Designing a minibinder against the quinol monooxygenase YgiN

The target was the quinol monooxygenase YgiN from Nocardioidaceae: MTVIRSVLRLKPRPDGDGEVLDFYERHAILARALADGGCAGAELHVRVPQRDEVVVTALWHSVADYQEWTVSSARASYADDLEELLAPESLPLGSGDLYEVVVSMSGADA

The starting binder was: FGPIAEKALEELKKKIREAGITDYKEIHLAAAYFQKLYKVAMKGNLEEFEKMKEEYAELYLNKIENPKLKEIAKEFEKFVLRVAEKLS

Structure prediction before any mutation:
Amino acid sequence: MTVIRSVLRLKPRPDGDGEVLDFYERHAILARALADGGCAGAELHVRVPQRDEVVVTALWHSVADYQEWTVSSARASYADDLEELLAPESLPLGSGDLYEVVVSMSGADA
Amino acid sequence: FGPIAEKALEELKKKIREAGITDYKEIHLAAAYFQKLYKVAMKGNLEEFEKMKEEYAELYLNKIENPKLKEIAKEFEKFVLRVAEKLS
């Protein structure tokens, strides 16, 4: 079974202070993606130590499942508002990059 | 989005599938173009719609390389123009 990792890199406006992170929480964006049934997990990251880039990652059962999310009305419903929080380098809001998960390992049981 | 927009989006997706198009980045360009224009059309201002159409074409439509997908995107642009005309 192929597992797909999506990676979306967002550069917040330089004059912002955590607004992108707050936006993701307020709109429950990760939970909305998970509710779709094609998404098996999601994480929100901020670059350390600069905190000048947000990275959204998720796991999908297929490329088609990610595609359905990116064109969904749910994503479209907040896209314009999210774009207002982003630096020009991240505009317009697009789809992320996709990677096949070739190896996955956990430190819990070896 | 209301019922009309959702139905149109499903028809857009259907045409893309029937054309055998699978490039997820390009499919997003076509869907985003439609979705962005539809939101502007709902404001009921045709002059604003025409202005935003030019801007969104640069950001989305013109970046589509697949000619069949660009044709599909233009078909749905025309649909949204009719919506904008009705609401203006």

All structures and outcomes here are computed predictions rather than measurements, and real binding may differ.

1. We began with Y24F/K25A in the binder's second helix. Y24 lay against the target's V63, Y66, Q67, S95 and L98 and hydrogen-bonded to the backbone of G96 and L98, while K25 formed a salt bridge with target D97. This variant's predicted binding was far weaker than the starting design's. No reliable complex emerged. Losing the hydroxyl, the charge or both may have loosened an anchor.

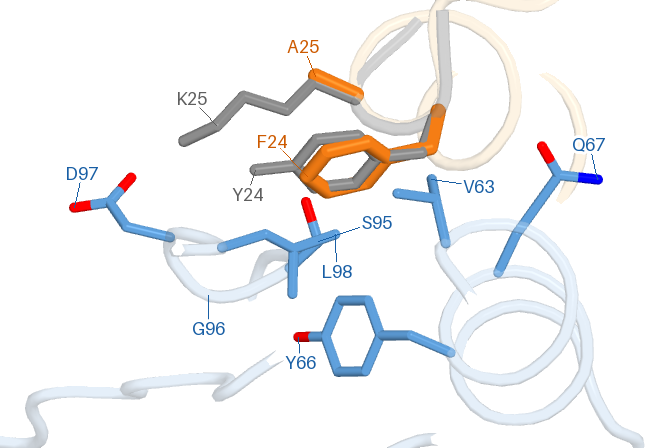
Y24F/K25A overlaid on the earlier pose near target Y66, G96, D97 and L98, with old side chains in gray, new ones in orange and target residues in blue. Each close-up shows one of several predicted models, with close polar atoms joined by dashes; only those that persist from model to model count as bonds in the text.

2. Next came Q35I. Binder Q35, in helix 2, hydrogen-bonded to the backbone of target V71 and touched A76. The substitution made for a much worse predicted binder. Isoleucine kept the A76 contact but could not form the hydrogen bond, the likely cost. Binder E6 also lost its bond to target S73.

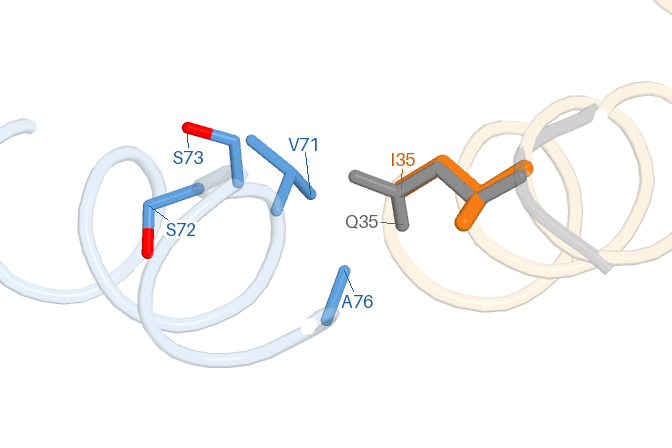
Q35I beside target V71, S72, S73 and A76.

3. Q35E put an acid in place of the same amide, the one bonded to the target's V71 backbone. The prediction was a far worse binder, with no dependable pose. Glutamate has glutamine's shape but cannot donate a hydrogen bond, which suggested that this site needed a donor.

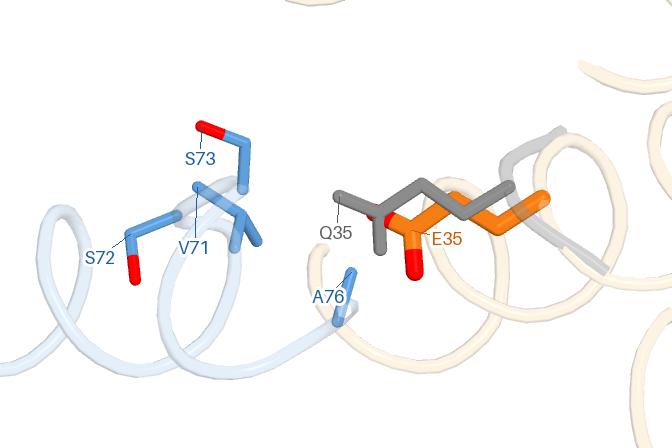
Q35E beside target V71, S72, S73 and A76.

4. Y60F changed a residue in binder helix 3 that rested on target P92. Bearing this substitution, the binder was predicted to bind more strongly, and it became the incumbent. F60 still rested on P92, so the contacts did not explain the gain. Perhaps a purely nonpolar ring suited the proline's surroundings better.

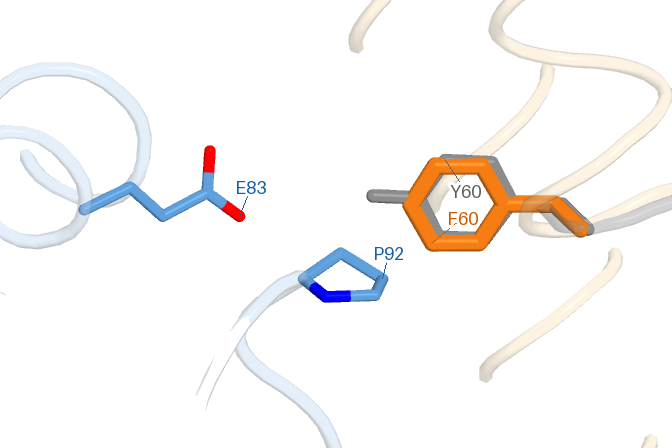
Y60F with target E83 and P92.

5. I27K/F60Y replaced binder I27, which leaned on target Q67 from helix 2, and restored tyrosine opposite P92. The pair appeared severely detrimental to predicted binding, and no convincing complex formed. Tyrosine had supported a pose before, so suspicion fell on placing a long, charged lysine at a packing site, though I27K was not tested alone.

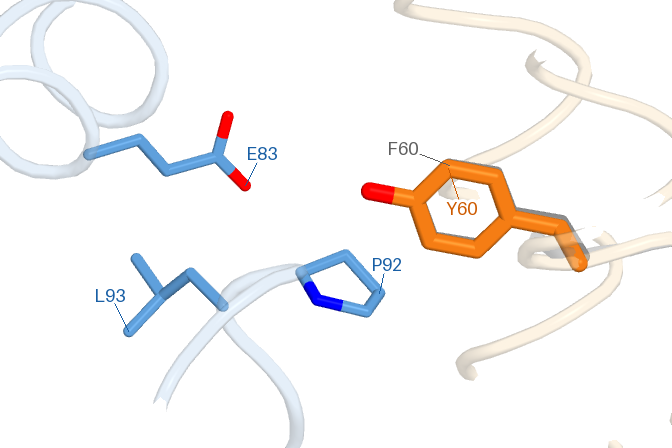
F60Y with target E83, P92 and L93.

6. M52K/K86E altered binder helices 3 and 4, at positions with no persistent target contact. Predicted binding was on par with that of the incumbent, which we kept. Neither new residue engaged the target, presumably why the changes in charge mattered so little.

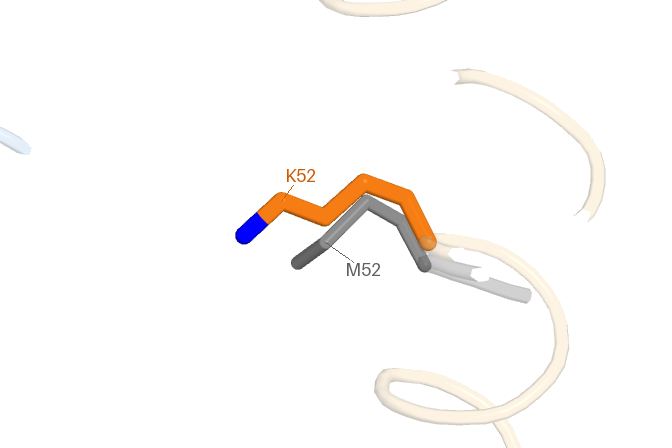
M52K, with no target residue near enough to draw.

7. E6Q neutralized a glutamate in binder helix 1 that hydrogen-bonded to target S73. It made for a worse predicted binder. Glutamine kept the bond, although binder F1 slipped off target A76. A neutral amide may simply have been a weaker partner for the serine hydroxyl than a carboxylate.

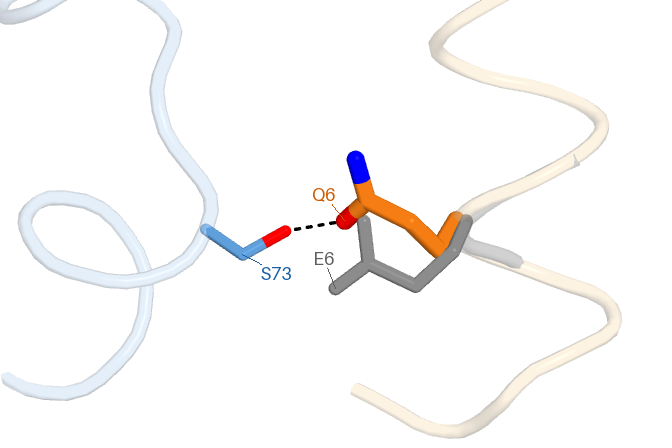
E6Q opposite target S73.

8. Q35N/K36L changed two neighbors in binder helix 2: Q35 reached the target's V71 backbone, and K36 formed salt bridges with target D80 and E83. The predicted verdict was a much worse binder, without a trustworthy pose. Asparagine may have been too short, and leucine could not pair with the acids, but the two effects could not be separated.

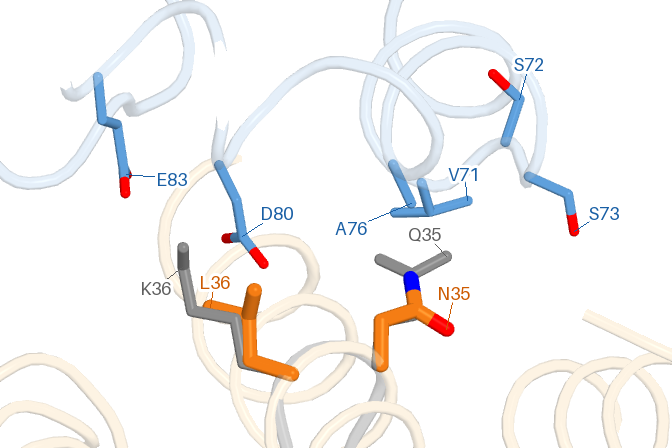
Q35N/K36L overlaid on the earlier pose near target V71, A76, D80 and E83.

9. I27V trimmed one carbon from the binder side chain lying against target Q67. With it, the binder was expected to hold the target more strongly, and the new incumbent carried Y60F/I27V. Valine preserved the Q67 contact. The smaller nonpolar group may have fitted more comfortably, although the contacts themselves showed no difference.

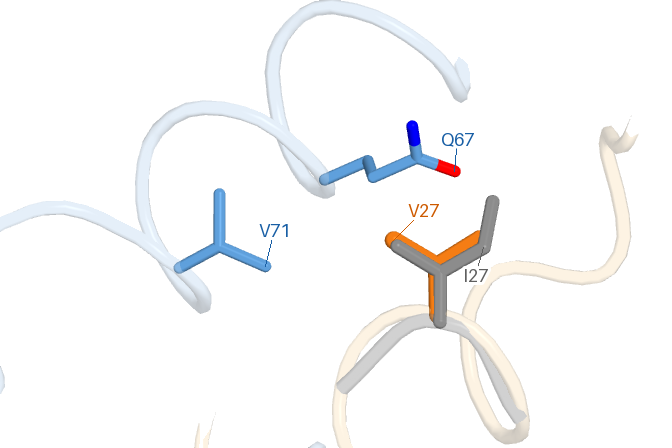
I27V beside target Q67 and V71.

10. K13D reversed a charge in binder helix 1, where K13 formed a salt bridge with target E68 and touched V71. It appeared highly detrimental to predicted binding. Aspartate still touched V71, but the bridge was gone, and the two acids probably repelled each other. The binder's hydrogen bonds from E6 to target S73 and from Y24 to target G96 disappeared too.

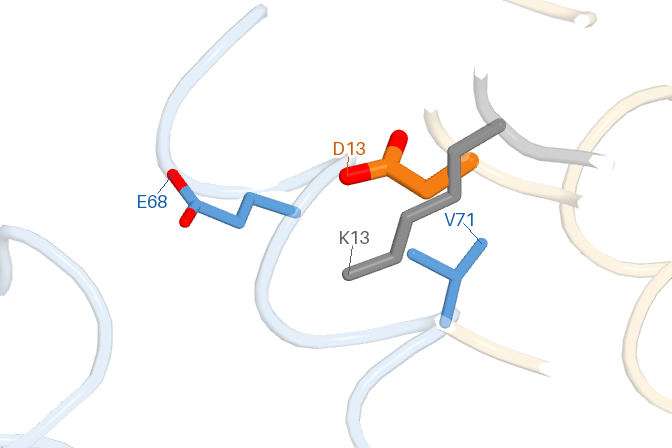
K13D with target E68 and V71.

11. K25N/A31S changed two residues of binder helix 2, the lysine paired with target D97 and the alanine set against target V71. Predicted binding fell far below the incumbent's. N25 exchanged the salt bridge for a hydrogen bond to target S95, S31 stayed against V71, and binder Y24 lost its bond to target G96. The missing charge, a polar group against valine, or both could have been responsible.

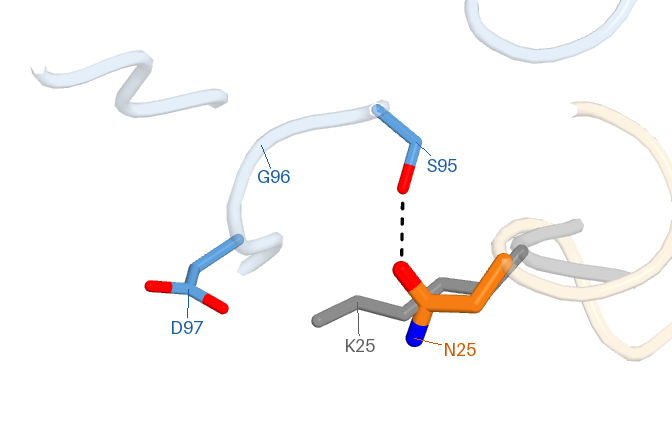
K25N near target S95, G96 and D97.

12. A31G/L59A shrank two nonpolar binder residues: A31, against target V71, and L59, which met target P92 from helix 3. Together they made for a far worse predicted binder. G31 only grazed V71, and A59 had no lasting contact. Both patches thus lost packing, and glycine may also have destabilized the helix, but neither substitution could be singled out.

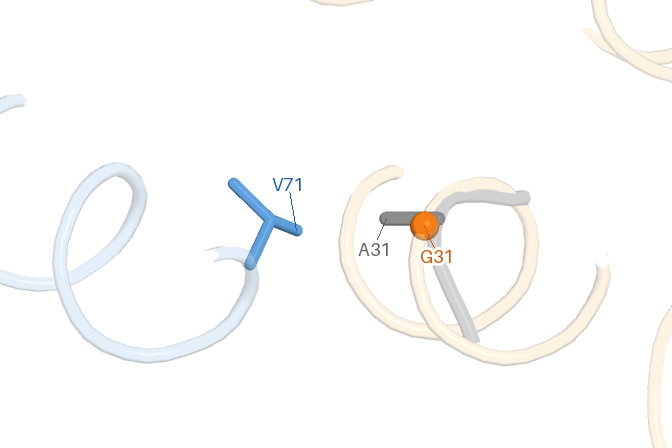
A31G opposite target V71.

13. Q35Y brought an aromatic ring to the binder position that bonded to the V71 backbone and touched A76 on the target. The forecast was a worse binder. Tyrosine spread over target S72, S73 and A76 and hydrogen-bonded to the S73 backbone instead. These contacts may explain why it cost less than isoleucine or glutamate, yet they apparently did not replace the bond to V71.

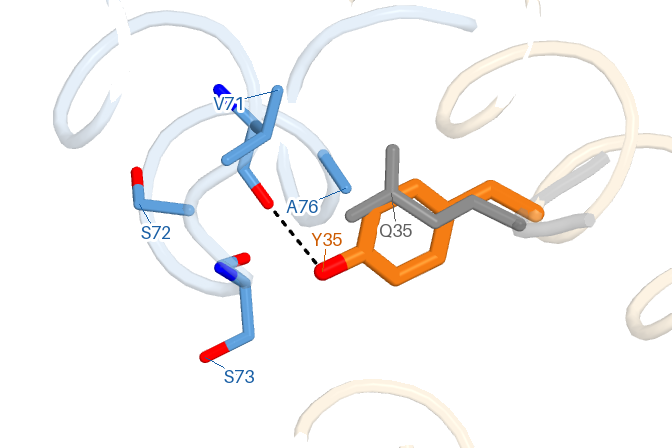
Q35Y beside target V71, S72, S73 and A76.

14. E6Q/K39Q altered binder E6, the partner of target S73, and K39 in helix 2, which formed a salt bridge with target D80 and a hydrogen bond to the A76 backbone. So changed, the binder was predicted to bind much less strongly. It adopted a different pose, with Q6 making no stable contact and Q39 just brushing target E25. E6Q alone had done less harm, suggesting that the loss of K39 added to the damage.

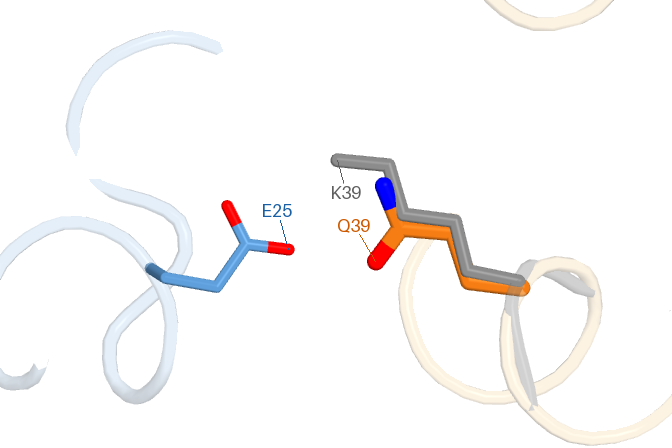
K39Q near target E25, with the old binder overlaid on the new pose.

15. K39H changed only the binder lysine that held target D80 and the A76 backbone. It appeared strongly detrimental to predicted binding. Histidine hydrogen-bonded to D80, but the salt bridge and backbone bond vanished, as did binder E6's bond to target S73. Shorter and mostly uncharged, histidine probably could not do both of lysine's jobs.

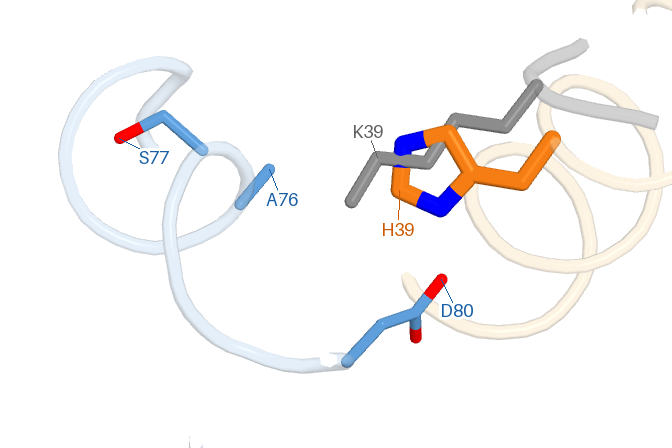
K39H with target A76, S77 and D80.

16. L59P put proline into binder helix 3, where leucine lay against target P92. Predicted binding was weaker than the incumbent's. P59 still touched P92, and binder K63 now did too, so lost contact was not the explanation. More likely, proline strained the helix, since it lacks a backbone amide hydrogen.

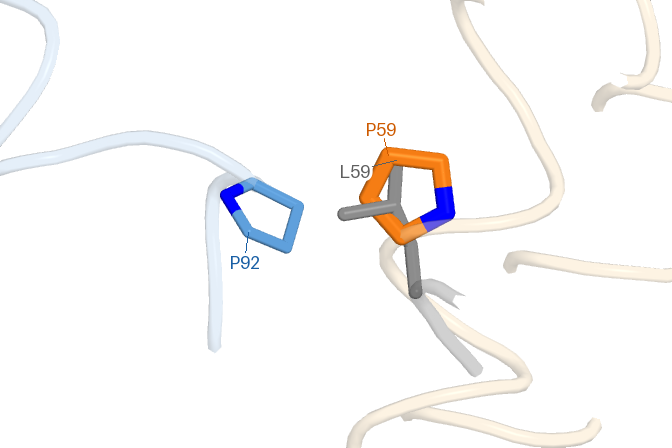
L59P opposite target P92.

17. H28F/E55K touched binder helices 2 and 3. H28 sat against target T70, G94 and S95 and hydrogen-bonded to R75, whereas E55 had no regular target contact. The pair made for a better predicted binder and was carried into the incumbent. F28 kept the packing without the R75 bond, and K55 stayed clear of the target. A more hydrophobic ring may have suited this surface, but an indirect benefit from E55K could not be excluded.

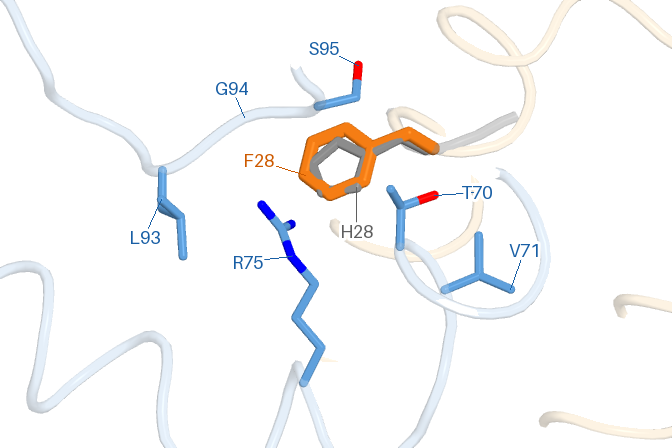
H28F with target T70, R75, G94 and S95.

18. K25Y replaced the binder lysine that paired with target D97. The prediction was a much worse binder. Tyrosine made only a glancing contact with target S95, and the neighboring binder Y24 lost its own contact with that serine. Alongside the earlier designs carrying alanine or asparagine here, this suggested that the positive charge mattered.

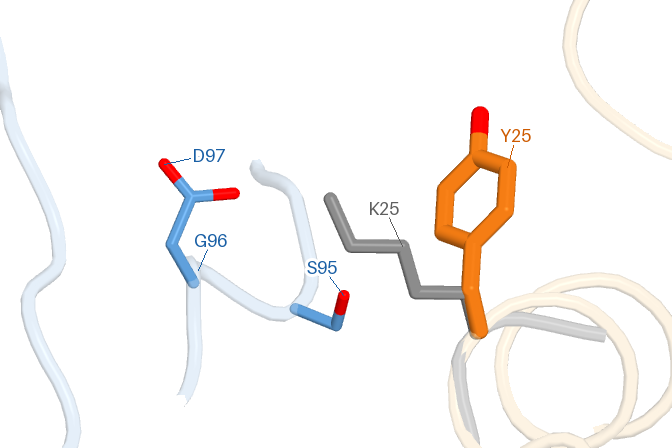
K25Y near target S95, G96 and D97.

19. Y24L replaced the binder tyrosine that lay among target V63, Y66, Q67, S95 and L98 and bonded to the G96 and L98 backbone. Bearing leucine, the binder was predicted to bind far less strongly. L24 reached only Y66, Q67 and L98 and made neither hydrogen bond. New bonds from binder K25 to target S95 and from Q35 to target S72 did not compensate. The site seemed to need tyrosine's breadth and probably its hydroxyl.

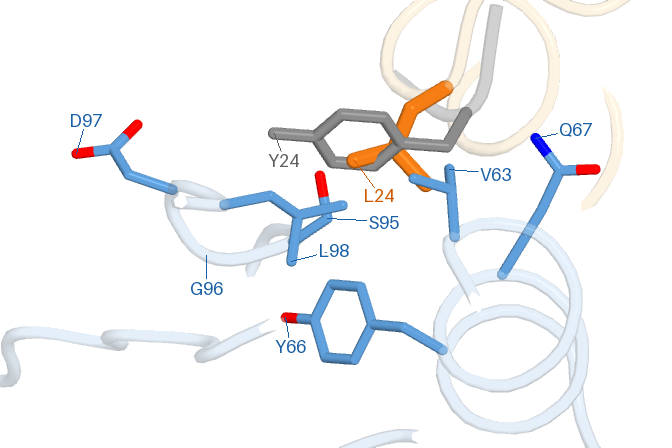
Y24L among target V63, Y66, Q67, S95, G96 and L98.

The best design overall carried I27V/H28F/E55K/Y60F. It was predicted to bind far better than the starting design, with a confidently modelled interface.

Its sequence was: FGPIAEKALEELKKKIREAGITDYKEVFLAAAYFQKLYKVAMKGNLEEFEKMKEKYAELFLNKIENPKLKEIAKEFEKFVLRVAEKLS

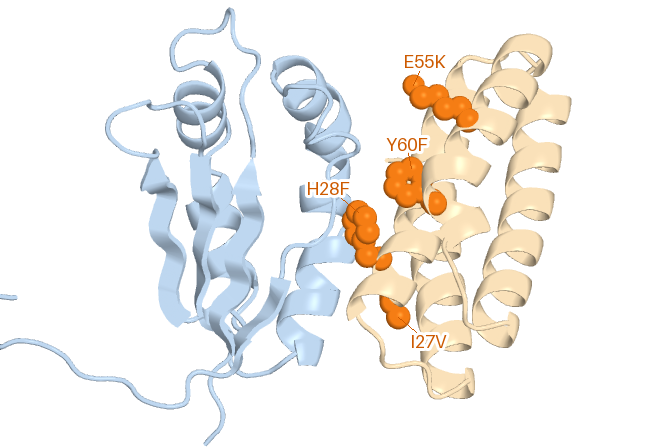
The whole final complex, with the target in pale blue, the binder in pale orange and the side chains that differ from the start as orange spheres.

So what did this target want? The predictions favored an interface carried mainly by binder helix 2, with tyrosine at 24 to pack broadly and bond to the target's G96 and L98 backbone, and glutamine at 35 to bond to its V71 backbone. They favored lysines at binder positions 13, 25 and 39, facing target E68, D97 and D80, and glutamate at 6, facing S73. Binder K36, opposite D80 and E83, fitted the same pattern of paired charges, though it was never changed alone.

Elsewhere, the predictions favored nonpolar binder side chains of the right size: valine at 27 against target Q67, and leucine at 59 and phenylalanine at 60 against P92. Alanine at 31 against V71 and phenylalanine at 28 against T70, G94 and S95 had support only from paired substitutions. The changes to avoid, by these predictions, were removing or reversing the charges facing the target's acids, giving up the backbone hydrogen bonds made by Y24 and Q35, and putting proline into helix 3 at position 59.